Interviewer: A phenylalanine on one loop of the target, a DUF6883 domain-containing protein, has several nanobody side chains gathered around it. Here are both chains, each numbered sequentially.

Target: MKLPNAEQLVVGREKIEDYLLNPTHRYGASKAHCFGQFGFRAEHWELLAQSLREHGQLHEVTKVKQSVFGPRYEVDGTLPAPDGRTPRVRTVWQHDRGQQLAPRLVTAYPLEEVEP

Starting nanobody: QVQLVESGGGLVQPGGSLRLSCAASGSIFSFNVMGWYRQAPGKQRELVAHISDEGTTNYADSVKGRFTISRDNAKNTVYLQMNSLKPEDTAVYYCNEYPFVDGYDNDSDVIKNGSWGQGTQVTVSS

Folding the sequences together gives this model.
Amino acid sequence: MKLPNAEQLVVGREKIEDYLLNPTHRYGASKAHCFGQFGFRAEHWELLAQSLREHGQLHEVTKVKQSVFGPRYEVDGTLPAPDGRTPRVRTVWQHDRGQQLAPRLVTAYPLEEVEP
Amino acid sequence: QVQLVESGGGLVQPGGSLRLSCAASGSIFSFNVMGWYRQAPGKQRELVAHISDEGTTNYADSVKGRFTISRDNAKNTVYLQMNSLKPEDTAVYYCNEYPFVDGYDNDSDVIKNGSWGQGTQVTVSS
């Protein structure tokens, strides 16, 4: 089972710059350290954004959870990184109730510990 | 740190209206949920309404059709328009903000650890 409307998945610039690659973000700092170690950089935010969209398009949904705003999907699979590694990553997507748009990225994180 | 300041509470007759505002400042998450909770004397705090950063709303059954939540992301402000007020709506109303970025299995922990305002009193009485 794939994400609904996966061709139109939304990964916003602010999600990357302000959260996933922001080492001072209250909830994102550990994710920023991990993605940074794989070679993702905030000044090239488009690369992580495109990689996360492709991750959601390529891999199957592994879990569906209901939230107050609609279904939330977990997608597990490999994410090719700039440093040549292919870590397994979970992406989490929200499909807001009453919206016709594709799911939007909530968060992402590696499923395994990152080796320096 | 996010700071939340509620305003617009007061004393109103049954059937009346109030508009609450909550202005957020500080390190505000651009992907957040903002909302209103209320606590009546001797009762637990309960959800009134939530609104996502993209404008998707959720209401408690007790307020559907009477209350409308909205937000102005440019001003980092959430509003609660309260119409057809009843004595049972009497409570302290709290503004809440939490990130829409957490992947935890239990959304209650994210909400509990979010940011809360000090509250504004709403009293509906003859």
């Amino acid at each position: 089972m794939k994400l609904p409307n996966a061709e139109q998945l939304v990964v916003g610039r602010e999600k990357i710059e302000d959260y996933l690659l922001n080492p001072t973000h209250r909830y994102g700092a550990s994710k920023a350290h991990c993605f940074g170690q794989f070679g993702f950089r905030a000044e090239h935010w488009e690369l992580l954004a495109q990689s996360l969209r492709e991750h959601g398009q390529l891999h199957e949904v592994t879990k569906v959870k209901q939230s107050v705003f609609g279904p939330r999907y977990e997608v597990d699979g490999t994410l090719p990184a700039p440093d040549g590694r292919t870590p397994r990553v979970r992406t989490v997507w929200q499909h807001d109730r009453g919206q016709q748009l594709a799911p939007r990225l909530v968060t992402a994180y590696p499923l395994e510990e990152v080796e320096p | 740190q996010v700071q939340l300041v509620e305003s617009g509470g007061g004393l109103v007759q049954p059937g009346g209206s109030l508009r609450l505002s909550c202005a957020a400042s500080g390190s505000i998450f651009s992907f957040n949920v903002m909302g209103w909770y209320r606590q009546a004397p001797g009762k637990q705090r309960e959800l009134v309404a939530h609104i996502s950063d993209e404008g998707t709303t959720n209401y408690a059954d007790s307020v559907k059709g009477r209350f409308t939540i909205s937000r102005d992301n440019a001003k980092n402000t959430v509003y609660l328009q309260m119409n057809s007020l009843k004595p049972e709506d009497t409570a302290v109303y709290y503004c809440n903000e939490y990130p829409f970025v957490d992947g935890y299995d239990n959304d209650s922990d994210v909400i509990k650890n979010g940011s809360w305002g000090q509250g504004t009193q709403v009293t509906v009485s003859s």

Designer: That is target F69, met by binder V33, H50, S52 and T56. The site also offers aromatic Y19 and Y27, acidic E14, D18 and D96, and basic K15, K65, R97 and R104. Every structure and binding verdict here is computed, not measured. Each step mutates the template, the best design so far.

Interviewer: In CDR3, D102 grazes target Y27, R72 and V106, and Y104 grazes target K65. What verdict would you give D102H with Y104F?

Designer: Neutral; predicted binding is about flat, so the template stays. H102 rests against target Y27 and makes a backbone hydrogen bond to R72, which F104 brushes. These contacts bring no clear gain.

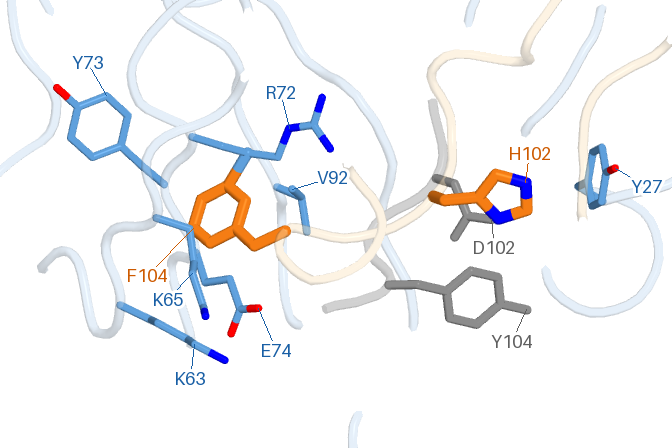
D102H and Y104F near target Y27, K65 and R72, with the old binder laid onto the new pose, old side chains gray, new ones orange and target residues blue. The close-ups each come from a single predicted structure, whose polar contacts are dashed; some don't hold up in repeat predictions, and the text doesn't count them.

Interviewer: In CDR2, I51 skims target F69, and E54 forms a salt bridge with target R104. Does I51N with E54G sacrifice binding strength?

Designer: Yes, predicted strength falls, and no reliable pose emerges. Position 51 usually faces a nanobody's core, so a polar residue might unsettle the loop, but neither mutation is tested alone.

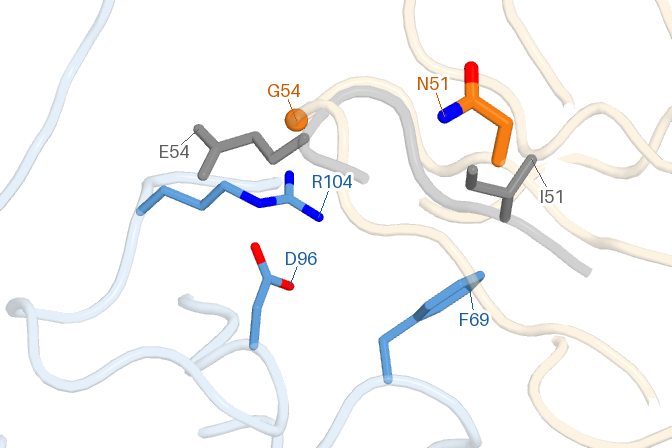
I51N and E54G near target F69, D96 and R104.

Interviewer: F29 in CDR1 lies against target H25, R26 and Y27, D53 in CDR2 pairs with target R104, and S115 in CDR3 has no lasting contact. Do F29E, D53Q and S115W make a better binder?

Designer: No, a worse one in prediction, with uncertain placement. Losing aromatic packing or a charge pair could each contribute.

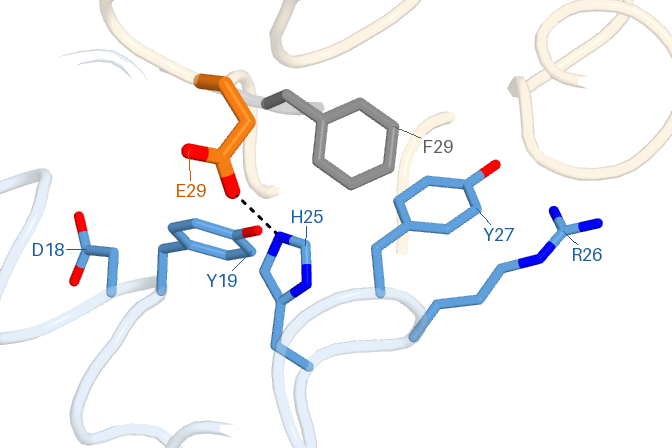
F29E beside target H25, R26 and Y27.

Interviewer: Binder F29 and CDR3's P99 share target Y27, while V33 in CDR1 meets target F69. Is F29Y with V33L and P99L an upgrade?

Designer: No, a predicted downgrade, without a dependable pose. All three side chains grow, so crowding is plausible.

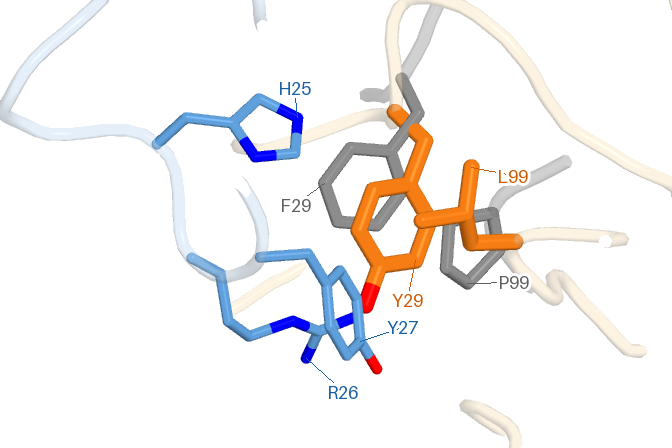
F29Y and P99L, laid onto the earlier pose, near target H25, R26 and Y27.

Interviewer: Binder D53 pairs with target R104, and Y98 in CDR3 just reaches target F69. True or false: the D53Q, Y98N variant binds less tightly than the template.

Designer: True, as modelled, and its position is unresolved. Glutamine lacks the charge that suits arginine, though removing the tyrosine ring may matter too.

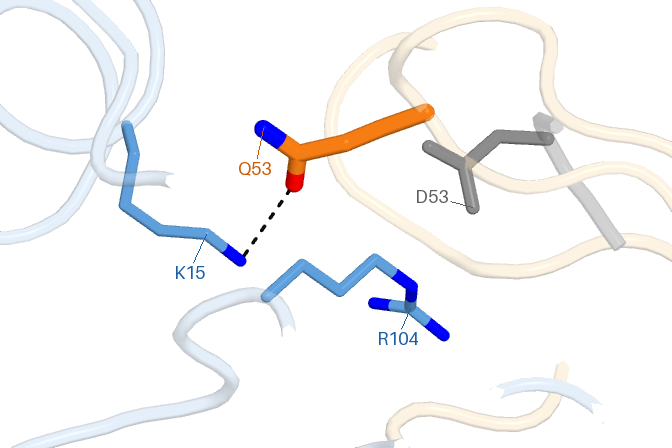
D53Q beside target K15 and R104.

Interviewer: Target K65 has a glancing contact with binder Y104 and a salt bridge with binder D105. Does Y104Q with D105Q improve complementarity?

Designer: No, predicted binding worsens. There is no trustworthy pose, but neutralizing the lysine's partner is a possible cause.

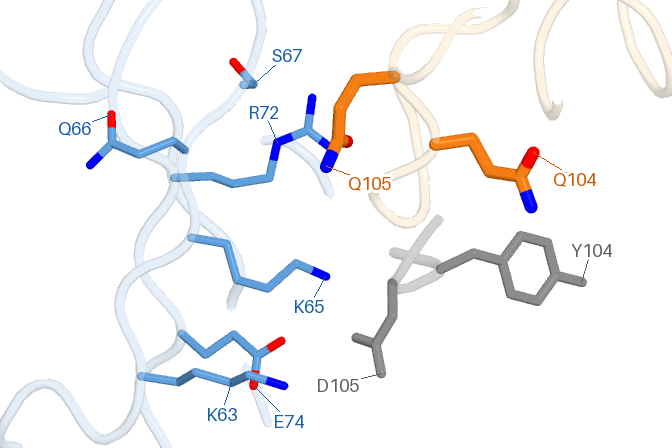
Y104Q and D105Q, laid onto the earlier pose, near target K65, S67 and R72.

Interviewer: S52 in CDR2 sits against target F69, while binder S115 has no regular partner. What is your verdict on S52F with S115W?

Designer: Unfavorable; computed binding goes down, and the complex is poorly defined. A ring may not fit among the side chains already surrounding F69.

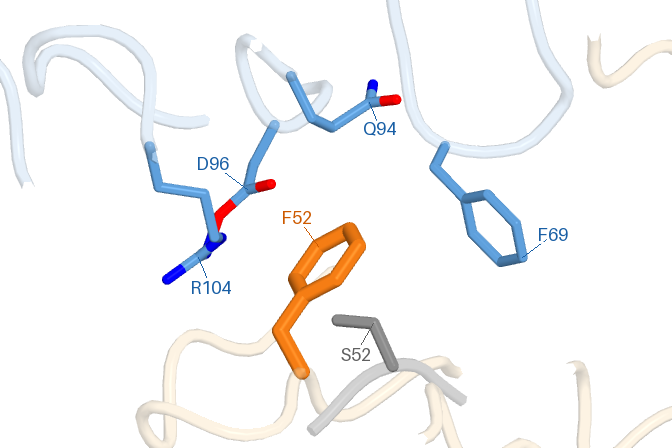
S52F near target F69, D96 and R104.

Interviewer: Binder P99 leans on target Y27, and S115 is still unengaged. Does P99V with S115F cost binding strength?

Designer: Yes, the prediction is weaker, with no settled pose. Proline restricts the backbone and may help shape CDR3, although the added phenylalanine could share the blame.

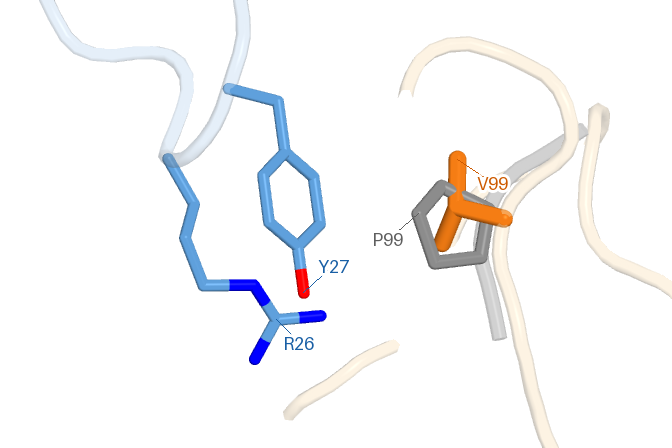
P99V beside target R26 and Y27.

Interviewer: F31 in CDR1 covers target E14 and K15. V101 in CDR3 nestles against target Y19 and Y27, with backbone hydrogen bonds to Y19 and T107. Do F31Y and V101I make a better binder?

Designer: No, a worse one is predicted, and it cannot be placed reliably. Only a hydroxyl and a methylene are added, suggesting that at least one spot has little spare room.

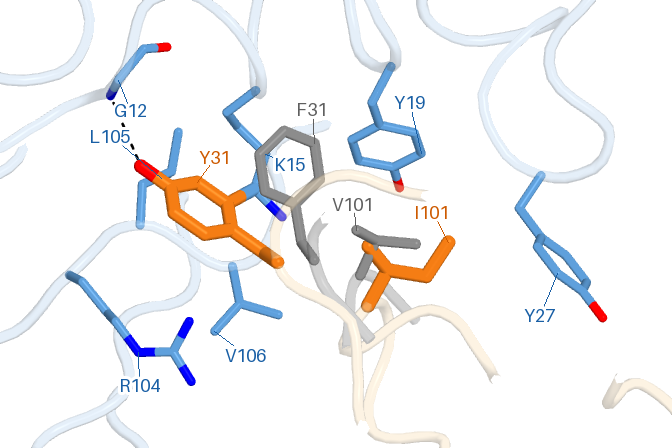
F31Y and V101I near target K15, Y19 and Y27.

Interviewer: Binder S52 touches target F69, while I111 in CDR3 makes no consistent contact. Is S52N with I111L an upgrade?

Designer: Yes, a predicted upgrade, and both mutations enter the template. N52 still meets F69, L111 stays unengaged, and binder F100 loses its packing with F69. The contacts don't explain the gain, though a compact amide may suit this space.

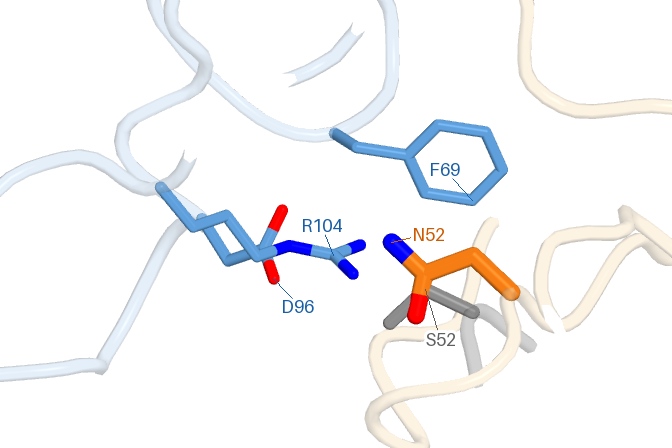
S52N near target F69, D96 and R104.

Interviewer: Now binder N52 meets target F69, Y98 grazes it, and D105 only skims target K65, S67 and V68. True or false: N52F, Y98W and D105W together loosen binding.

Designer: True, by a large predicted margin, with no credible pose. Three bulky replacements may overfill the interface, and both variants with phenylalanine at 52 fare poorly.

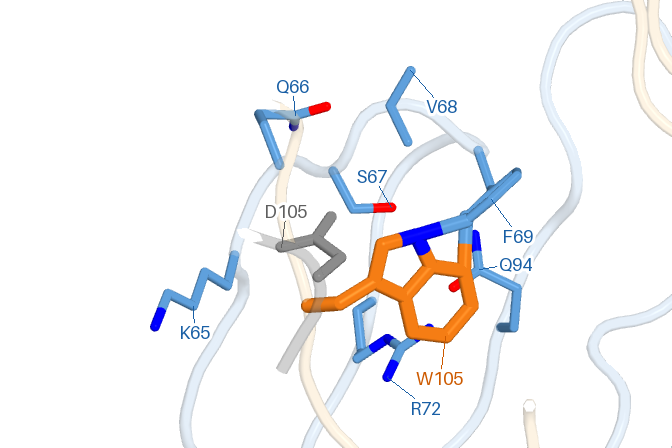
D105W near target K65, S67 and V68.

Interviewer: Binder F31 lies over target E14 and K15, and G103 in CDR3 has no stable contact. Does F31K with G103E improve complementarity?

Designer: No, modelled binding worsens. K31 forms a salt bridge with target E14, E103 brushes target R72, and binder T56 gains a hydrogen bond to target D96. Perhaps an exposed charge pair cannot replace the ring's broad packing.

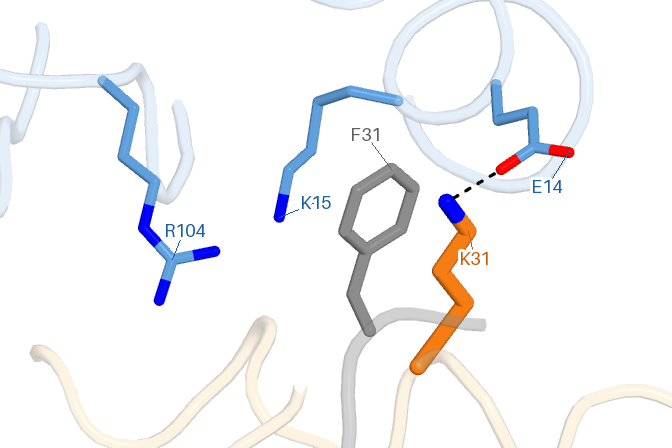
F31K beside target E14 and K15.

Interviewer: In CDR3, P99 rests on target Y27, and F100 on target Q94, R104 and V106. How do you judge P99T with F100Y?

Designer: Unfavorable; expected binding drops. T99 hardly reaches Y27, while Y100 lies against target R72 and V106 and hydrogen-bonds to R104. That bond may not repay the loss of proline's packing and rigidity.

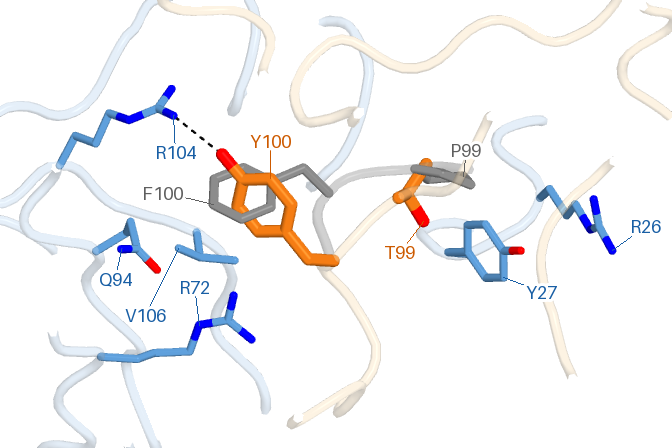
P99T and F100Y near target Y27, R72, R104 and V106.

Interviewer: Binder I28 in CDR1 and G103 have no steady partners, while F31 covers target E14 and K15. Do I28T, F31K and G103V sacrifice strength?

Designer: Yes, a great deal in prediction, and the pose is undetermined. Losing the ring again accompanies a decline, and valine may also restrict a turn that glycine allows.

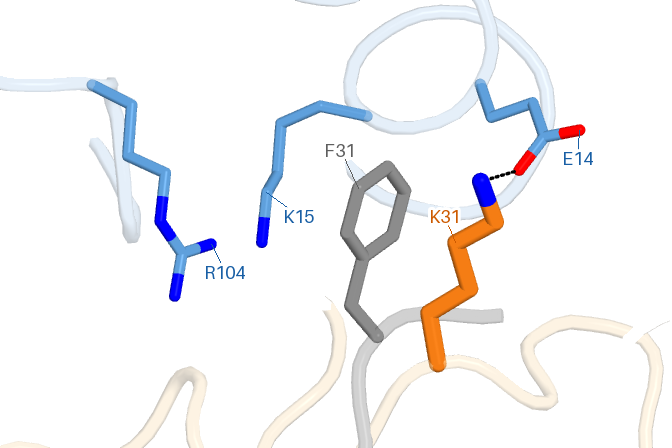
F31K near target E14, K15 and R104.

Interviewer: In CDR1, I28 is unengaged and S30 hydrogen-bonds to target E14. Do I28D and S30R make a better binder?

Designer: Yes, they do in prediction, and both join the template. D28 sits against target H25 and hydrogen-bonds to the backbone of R26. R30 forms a salt bridge with target E14, and binder F31 adds packing with target D18 and Y19. These gains seem to outweigh the losses: binder E54 and D102 give up salt bridges to target R104 and K31 respectively, and binder F100 leaves R104.

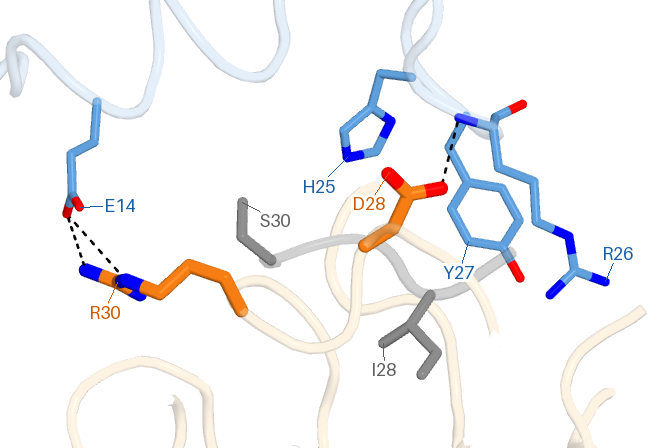
I28D and S30R near target E14, H25 and R26, with the old binder laid onto the new pose.

Interviewer: Binder D53 now has salt bridges to target K15 and R104, and binder E54 lies along that arginine. Is D53V with E54R an upgrade?

Designer: No, a steep predicted downgrade. V53 scarcely meets R104. R54 pairs with target D96 and touches L101, but brings its positive charge close to R104. Binder D28 also loses its backbone partner, and F100 some packing. Stripping both acids from a basic patch and adding repulsion probably explains it.

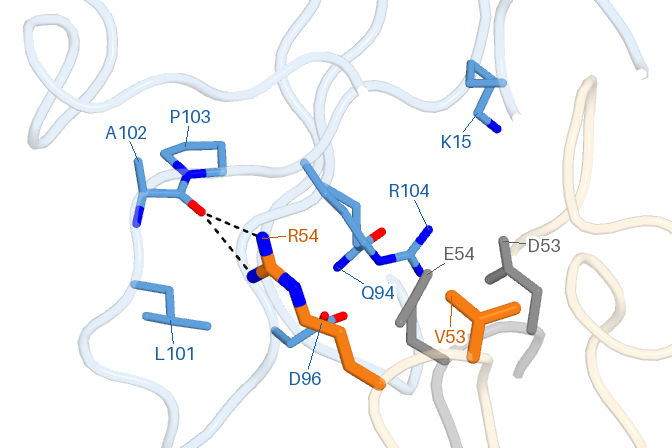
D53V and E54R near target K15, D96 and R104.

Interviewer: In CDR2, E54 rests on target R104 and N58 on target V68, while CDR3's D102 grazes target R72. True or false: E54G, N58D and D102I together weaken binding.

Designer: False; predicted binding is far tighter, and all three are kept. D58 forms a salt bridge with target R97, G54 only skims target D96, Q100 and R104, and I102 still grazes R72. Binder R30 adds a salt bridge to target D18, T56 hydrogen-bonds to target D96, and F100 trades target R72 for Y19. Binder D28 loses its bond to target R26, and F31 its contact with D18. The new charge pairs plausibly help, but no single mutation earns the credit. Glycine is evidently tolerated at 54 here, which casts suspicion on I51N in the earlier step.

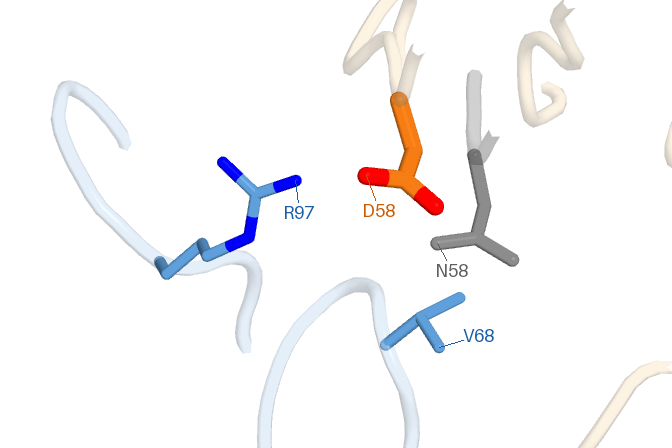
N58D beside target V68 and R97.

Interviewer: Which design comes out best overall?

Designer: This one, predicted to bind far better than the start. It carries I28D, S30R, S52N, E54G, N58D, D102I and I111L.

Final nanobody: QVQLVESGGGLVQPGGSLRLSCAASGSDFRFNVMGWYRQAPGKQRELVAHINDGGTTDYADSVKGRFTISRDNAKNTVYLQMNSLKPEDTAVYYCNEYPFVIGYDNDSDVLKNGSWGQGTQVTVSS

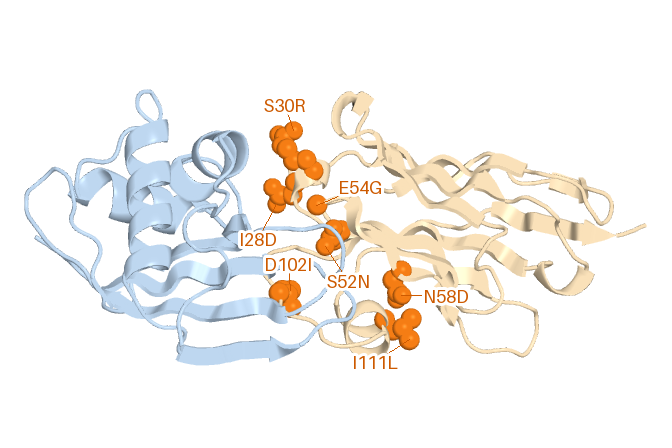
The whole final complex, with the target pale blue, the binder pale orange and side chains that differ from the start as orange spheres.

Interviewer: What does this target want from a binder?

Designer: The predictions favor close packing around its aromatic residues, flanked by matched charges. Binder V33, H50, N52, T56 and Y104 surround target F69, with the compact polar N52 and T56 also hydrogen-bonding to target D96. Hydrophobic F100 and V101 together cover target Y19, H25 and Y27, while F31's ring lies over target E14 and K15.

For charge, they favor arginine at binder position 30, facing target E14 and D18, and aspartates at 53, 58 and 105, facing target R104, R97 and K65 respectively. Another aspartate, at 28, hydrogen-bonds to target H25.

They disfavor variants that put a bulky ring at 52, remove the acid at 53, bring a positive charge beside target R104, or replace binder F31 or P99. Because the mutations come in groups, each of these preferences remains an inference.